Scientist: A reactive cysteine marks this site, the one with which our target, methylated-DNA--protein-cysteine methyltransferase from Curculionoidea, takes methyl groups off damaged DNA.

The target sequence is: MNLLDMEISSTRTIAKTDKYCEQTITYFCKESPLGKYFSAFYGDELCYLKFYDTDYQNCLGHLQKLYPDANLCSNNNFEIPPKLKILLKGSDFDVKVWKELLNIKKGKTLSYSDVAISIGNPKSVRAVGNAVGRNNIVYIVPCHRVIQKAGTLGGFGCGPHKKLKMLSYEGVNL

The starting minibinder, 67 residues long, is: MKFEDLTPKQQDDLEEAAANYMHAEGGYVEVDPEDPEISEEAYEAIVKSFVREYLGGDLETLVEYIQ

Structure prediction before any mutation:
Amino acid sequence: MNLLDMEISSTRTIAKTDKYCEQTITYFCKESPLGKYFSAFYGDELCYLKFYDTDYQNCLGHLQKLYPDANLCSNNNFEIPPKLKILLKGSDFDVKVWKELLNIKKGKTLSYSDVAISIGNPKSVRAVGNAVGRNNIVYIVPCHRVIQKAGTLGGFGCGPHKKLKMLSYEGVNL
Amino acid sequence: MKFEDLTPKQQDDLEEAAANYMHAEGGYVEVDPEDPEISEEAYEAIVKSFVREYLGGDLETLVEYIQ
């Protein structure tokens, strides 16, 4: 299934400190128009997706730290469902931010300040940046759609080349 | 120049730049999201970039801002 065609059907959350025991997490690597990505499912719930250049071992190590009690199994033939159930693991604040990101439609963007206002904490702009950066399901939870607001600083743009590529595929040209 | 000497717009722009920096750095593990800390090095780098590139400041301006 093409990464660009995936649609979220449900979202479940667990606390950052919750133990994640006696479950199998299936991980795999695939190619996409956006590059190579490493992804993982807790049962039928997508819990991890990140892009990598040469070696997925850093992604696997990070996944192990996030789910230290899970049994990790590789399956590069895993069929990704077109309608995704996603699992968000993080603090209450991070989850609040990530859920707000899910409301940003393709072709739209918000500033970090917009997100802070939307979650009811308008002074939390830097904390929002942190939370957006801690997103473990890149692209599907659309952290790339949060950009710096233009102003006296000018536009810093969207950051790394991958973010700009994602926005370009969605019809946003900065 | 100190943070409180900035106009409200300049303060908002600095906060946006800081958030974008934190996003690009992948977030900090163990940072309290209600009262986040960033390393002094990261914060100083953001402030230096802000002052030099966007306020037209010099080294004296930068030193006063980051105190």
């Amino acid at each position: 299934m093409n990464l660009l065609d995936m649609e979220i059907s449900s979202t479940r959350t667990i606390a950052k400190t919750d133990k994640y025991c006696e479950q199998t997490i299936t991980y795999f690597c695939k190619e996409s128009p956006l590059g190579k990505y490493f992804s993982a499912f807790y049962g039928d719930e997508l819990c991890y997706l990140k892009f990598y250049d040469t070696d997925y071992q850093n992604c696997l190590g990070h996944l192990q730290k996030l789910y230290p009690d899970a049994n990790l199994c590789s399956n590069n033939n895993f069929e990704i469902p077109p309608k995704l159930k996603i699992l968000l693991k993080g603090s209450d604040f991070d989850v609040k931010v990530w859920k707000e990101l899910l409301n940003i439609k393709k072709g739209k963007t918000l500033s970090y300040s917009d997100v802070a206002i939307s979650i009811g904490n308008p002074k939390s702009v830097r904390a929002v940046g942190n939370a957006v950066g801690r997103n473990n399901i890149v692209y599907i939870v659309p952290c790339h759609r949060v950009i710096q607001k233009a102003g006296t600083l000018g536009g810093f743009g969207c950051g790394p080349h991958k973010k700009l590529k994602m926005l370009s595929y969605e019809g946003v040209n900065l | 120049m100190k943070f409180e000497d900035l106009t409200p717009k300049q303060q908002d722009d600095l906060e946006e730049a800081a958030a974008n920096y934190m996003h690009a750095e992948g977030g900090y593990v163990e940072v309290d999201p209600e009262d986040p800390e960033i390393s002094e090095e990261a914060y100083e780098a953001i402030v230096k970039s802000f002052v030099r590139e966007y306020l037209g400041g010099d080294l004296e301006t930068l030193v006063e801002y980051i105190q």

How do they meet?

Colleague: Every structure and outcome here is a computed prediction, untested by experiment. The binder's first helix lies across the site, with its H23 reaching that cysteine, target C143. Binder E16 and N20 hydrogen-bond to target Y112, and binder E15 forms a salt bridge with target R126.

Scientist: Assume we introduce H23N in the binder. Is binding predicted to drop?

Colleague: Yes, it is. The histidine hydrogen-bonds to target Y112 and rests against V132, C143 and K163. With asparagine, the binder has no reliable placement. The shorter side chain probably cannot fill the ring's space, so the start remains our baseline.

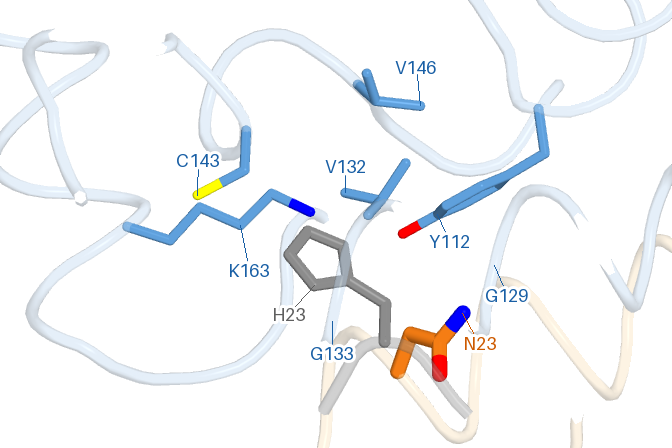
H23N overlaid on the baseline pose near target Y112, V132 and C143, with the old side chain gray, the new one orange and target residues blue. Dashes in these pictures mark polar contacts in a single prediction; a bond that most other predictions lack is treated as absent in the text.

Scientist: What do A19Y and Y54F do to the strength of the complex?

Colleague: They're predicted to weaken it. Binder A19 sits against target Y112, while Y54, in the second helix, grazes target F156. The variant's pose is uncertain. A ring at 19 may crowd the interface, but losing the hydroxyl at 54 could also matter.

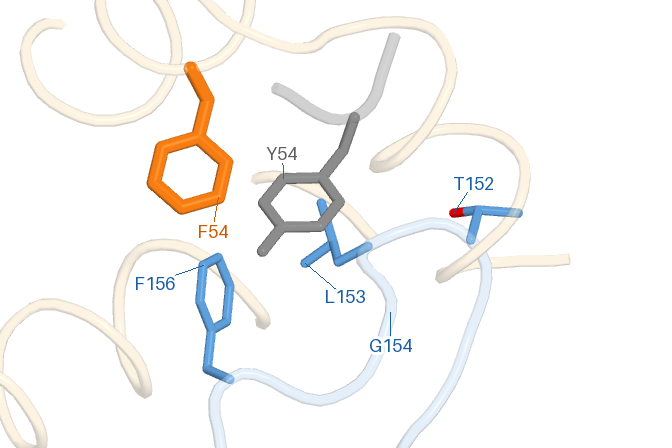
Y54F overlaid on the baseline pose near target L153 and F156.

Scientist: Would G27I with Y43F make the binder better?

Colleague: Probably, yes, by a large predicted margin, and this becomes the baseline. In the second helix, Y43 only brushes target R126, whereas F43 settles against it, as aromatic rings often do with arginine. In the loop, G27 skims target N130, G133 and R134, and I27 makes no lasting contact. However, binder Y28 now meets R134, and the V29 backbone hydrogen-bonds to it. Replacing glycine may steady the loop, though this trial cannot divide the credit.

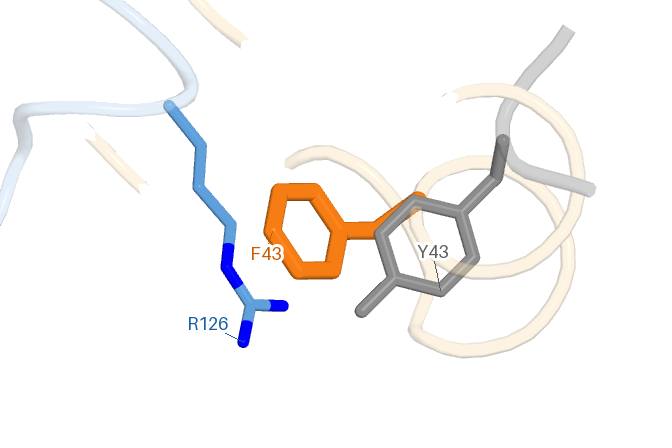
Y43F beside target R126, with the earlier binder overlaid on the new pose.

Scientist: Suppose we add Y28P and L55F. Is binding expected to fall?

Colleague: Yes, it's predicted to fall. Proline keeps the loop's contact with target R134 and adds N130 and G133, while either residue at binder position 55 leans on target F156. Those contacts don't explain the loss.

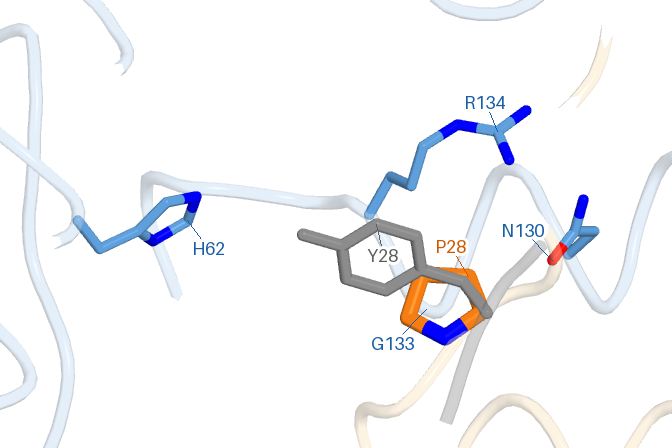
Y28P beside target N130, G133 and R134.

Scientist: How do A19K and E40L affect the complex?

Colleague: They weaken it greatly in the prediction, leaving no dependable pose. Lysine puts a long, charged chain where alanine meets target Y112. Leucine removes the second-helix charge that pairs with target R126. Either could be responsible.

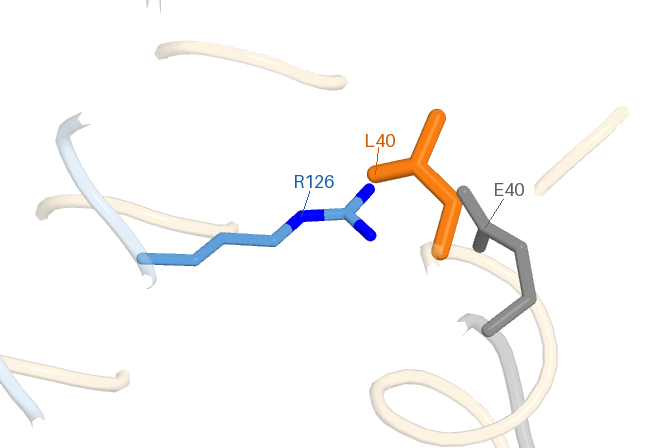
E40L overlaid on the baseline pose beside target R126.

Scientist: Would A24D and L62F improve the binder?

Colleague: Probably, yes. Predicted binding improves, and both join the baseline. A24, on the first helix, hardly reaches target G159 and P160. Aspartate lies against G159 and forms a salt bridge with target K163. In the third helix, phenylalanine contacts target L153 just as leucine does. The new charge pair is a plausible cause, but neither change is tested alone.

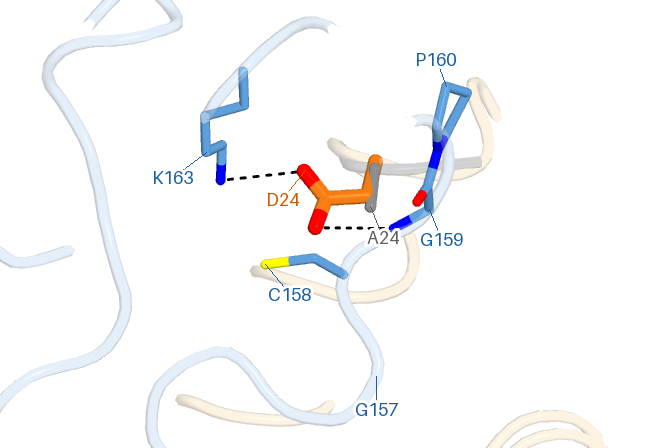
A24D beside target G159, P160 and K163.

Scientist: Assume F50G and F62S go in. Is binding predicted to drop?

Colleague: Yes, sharply. Both binder rings, from the second and third helices, press on target L153, and neither replacement holds any steady contact. That suggests this leucine needs a hydrophobic cover, although glycine may also destabilize its helix.

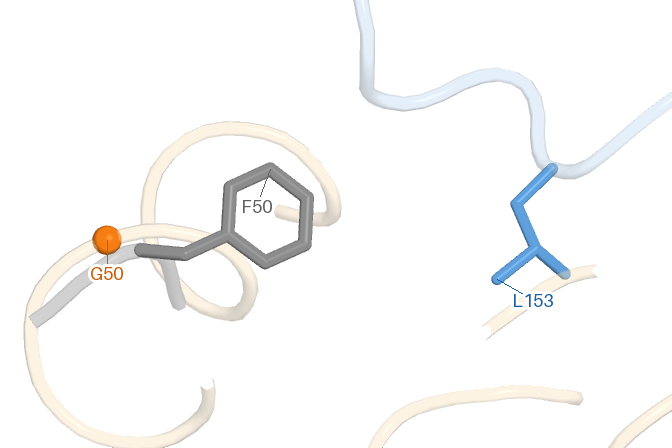
F50G beside target L153.

Scientist: What do P36V and E40D do to binding strength?

Colleague: They're expected to lower it. Valine keeps the loop proline's contact with target F93, and aspartate keeps the salt bridge to target R126. The contacts offer no clear reason, though a looser loop or a shorter acidic arm might contribute.

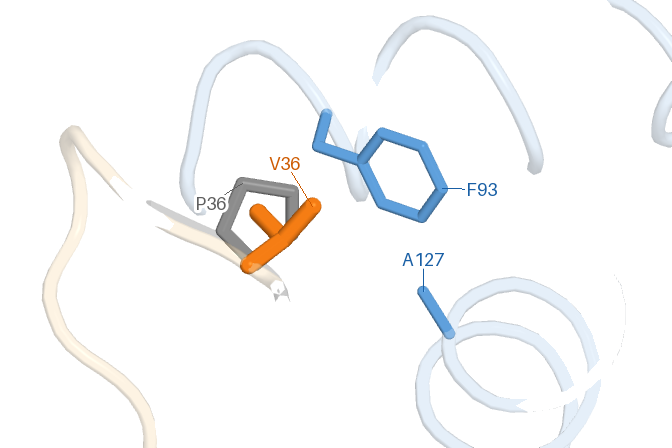
P36V beside target F93 and A127.

Scientist: Would F3W with V31I make a better binder?

Colleague: Probably not; it looks much worse in the prediction. Both are loop positions. Either ring at 3 only skims target R126. Valine at 31 brushes target N130 and R134, and isoleucine sits more firmly on R134, so the contacts leave this loss unexplained.

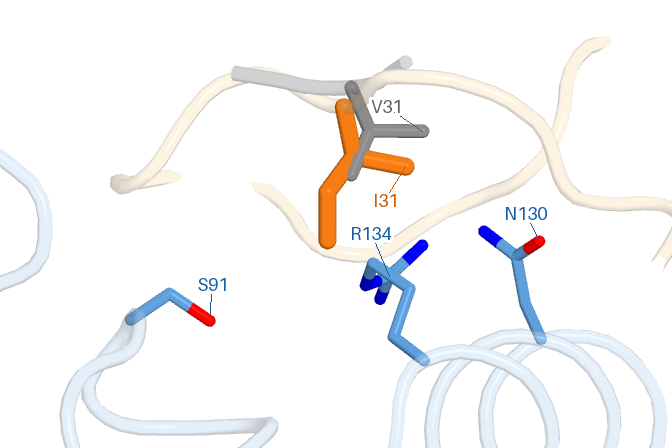
V31I beside target S91, N130 and R134.

Scientist: Say we introduce H23W and F50L. Does predicted binding fall?

Colleague: Yes, steeply. Tryptophan gives up the histidine's hydrogen bond to target Y112 and its fit against V132 and C143, while leucine loses hold of target L153. The binder shifts, and its D24 parts from target K163. Tryptophan may be too large for a spot where asparagine seems too small, but F50L could share the blame.

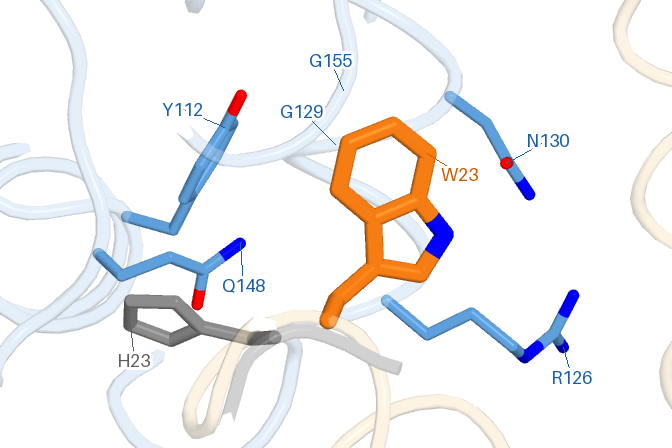
H23W near target Y112, G129 and N130, with the earlier binder overlaid on the new pose.

Scientist: What does Y28T do to the strength of the complex?

Colleague: It's predicted to strengthen it, and the change enters the baseline. Tyrosine contacts target R134, while threonine meets both G133 and R134, although binder M22 loses target G129. A compact side chain may let the loop nestle against this target helix. Proline also reaches G133 in a losing pair, so that contact alone guarantees nothing.

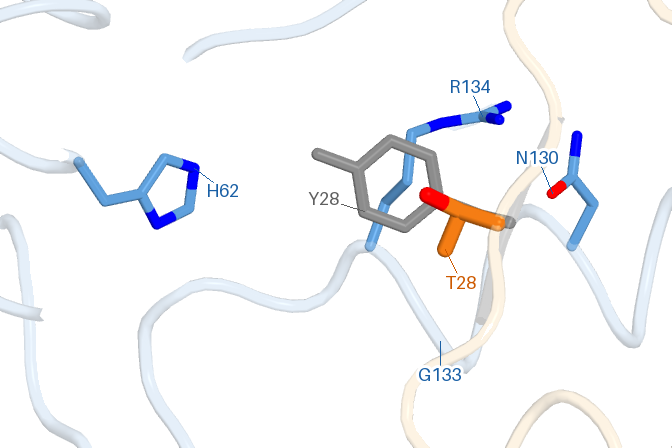
Y28T beside target N130, G133 and R134.

Scientist: Would V31S and F43L help?

Colleague: Probably not; modelled binding is far weaker. Serine keeps only a glancing contact with target R134, and leucine still meets target R126. Meanwhile binder M22 trades target N130 for R126 and G129, and binder E16 loses target Q148. A flat ring may suit the arginine better than leucine does, or the loop may miss its valine.

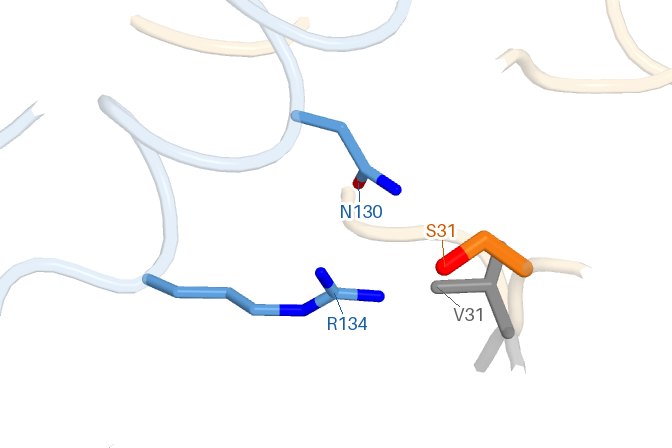
V31S beside target N130 and R134.

Scientist: Assume A19F and D24E are introduced. Is binding predicted to drop?

Colleague: Yes, by a lot. Phenylalanine reaches beyond target Y112 to V125, R126 and G129, but binder E16 loses its hydrogen bonds to the backbone of target Y112 and S113. Glutamate at 24 bonds to the target K162 backbone and gives up the K163 salt bridge. Bulk at 19 may wedge the helix away. That fits the tyrosine and lysine trials too, though each includes a second change.

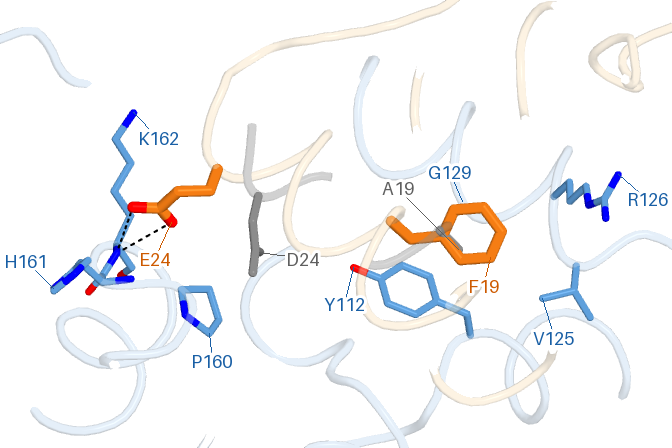
A19F and D24E near target Y112, V125, R126, P160 and K162.

Scientist: What happens to the complex with A17F and E30N?

Colleague: It's predicted to weaken greatly. On the first helix, A17 lightly touches target Q148 and L153, and phenylalanine presses on both, plus F156. Yet binder D13, T28 and F62 lose contact with target T152, G133 and L153, respectively. In the loop, asparagine forfeits the salt bridge from E30 to target K16. Crowding and lost charge are both plausible causes.

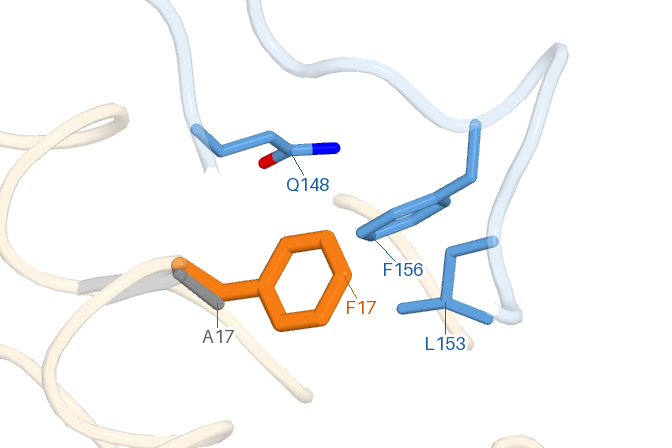
A17F beside target Q148, L153 and F156.

Scientist: Would V31L and I38L make the binder better?

Colleague: Probably not; predicted binding is weaker. Leucine at 31 still brushes target N130 but no longer R134, and either loop residue at 38 lies against target R126 and N130. Such similar contacts explain little. The loop may prefer side chains that branch close to the backbone, though isoleucine at 31 is in a losing pair too.

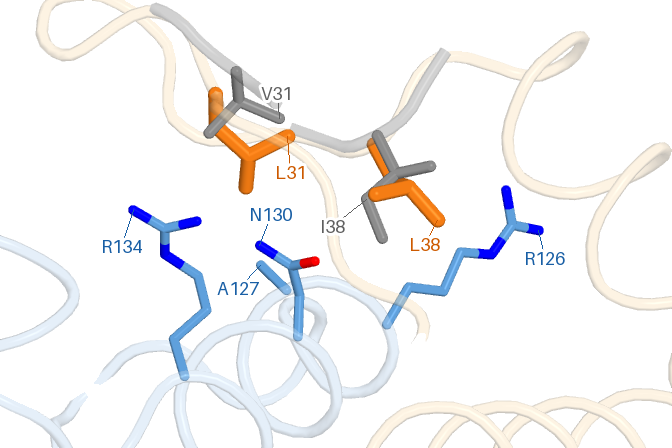
V31L and I38L near target R126, N130 and R134.

Scientist: Which design comes out best overall?

Colleague: The one carrying A24D, G27I, Y28T, Y43F and L62F. It's predicted to bind far better than the start, with a confidently modelled interface.

Its sequence is: MKFEDLTPKQQDDLEEAAANYMHDEGITVEVDPEDPEISEEAFEAIVKSFVREYLGGDLETFVEYIQ

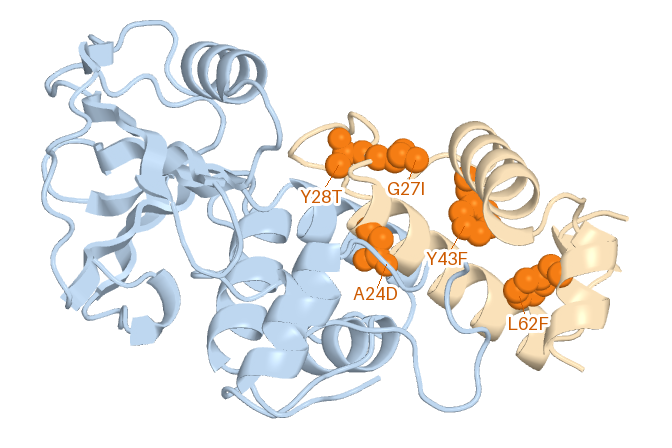
The whole final complex, with the target pale blue, the binder pale orange and side chains that differ from the start as orange spheres.

Scientist: So what does this target want from a binder?

Colleague: The predictions favor a first helix that offers hydrogen bonds to target Y112 from E16, N20 and H23, with the histidine also fitting against target V132 and C143. They favor alanine at binder positions 17 and 19, and an aspartate at 24 facing target K163.

Target R126 is best served by the binder's acidic E15 and E40 together with nonpolar I38 and F43, and target L153 by the rings of binder F50, F62 and Y65. The preferred binder loop has isoleucine at 27, threonine at 28 against target G133 and R134, glutamate at 30 for target K16, and valine at 31.

They disfavor bulk at 17 or 19, replacing H23, removing or resizing the paired acids, and uncovering target L153. Only positions 23 and 28 have evidence from single changes, so the other preferences are less certain.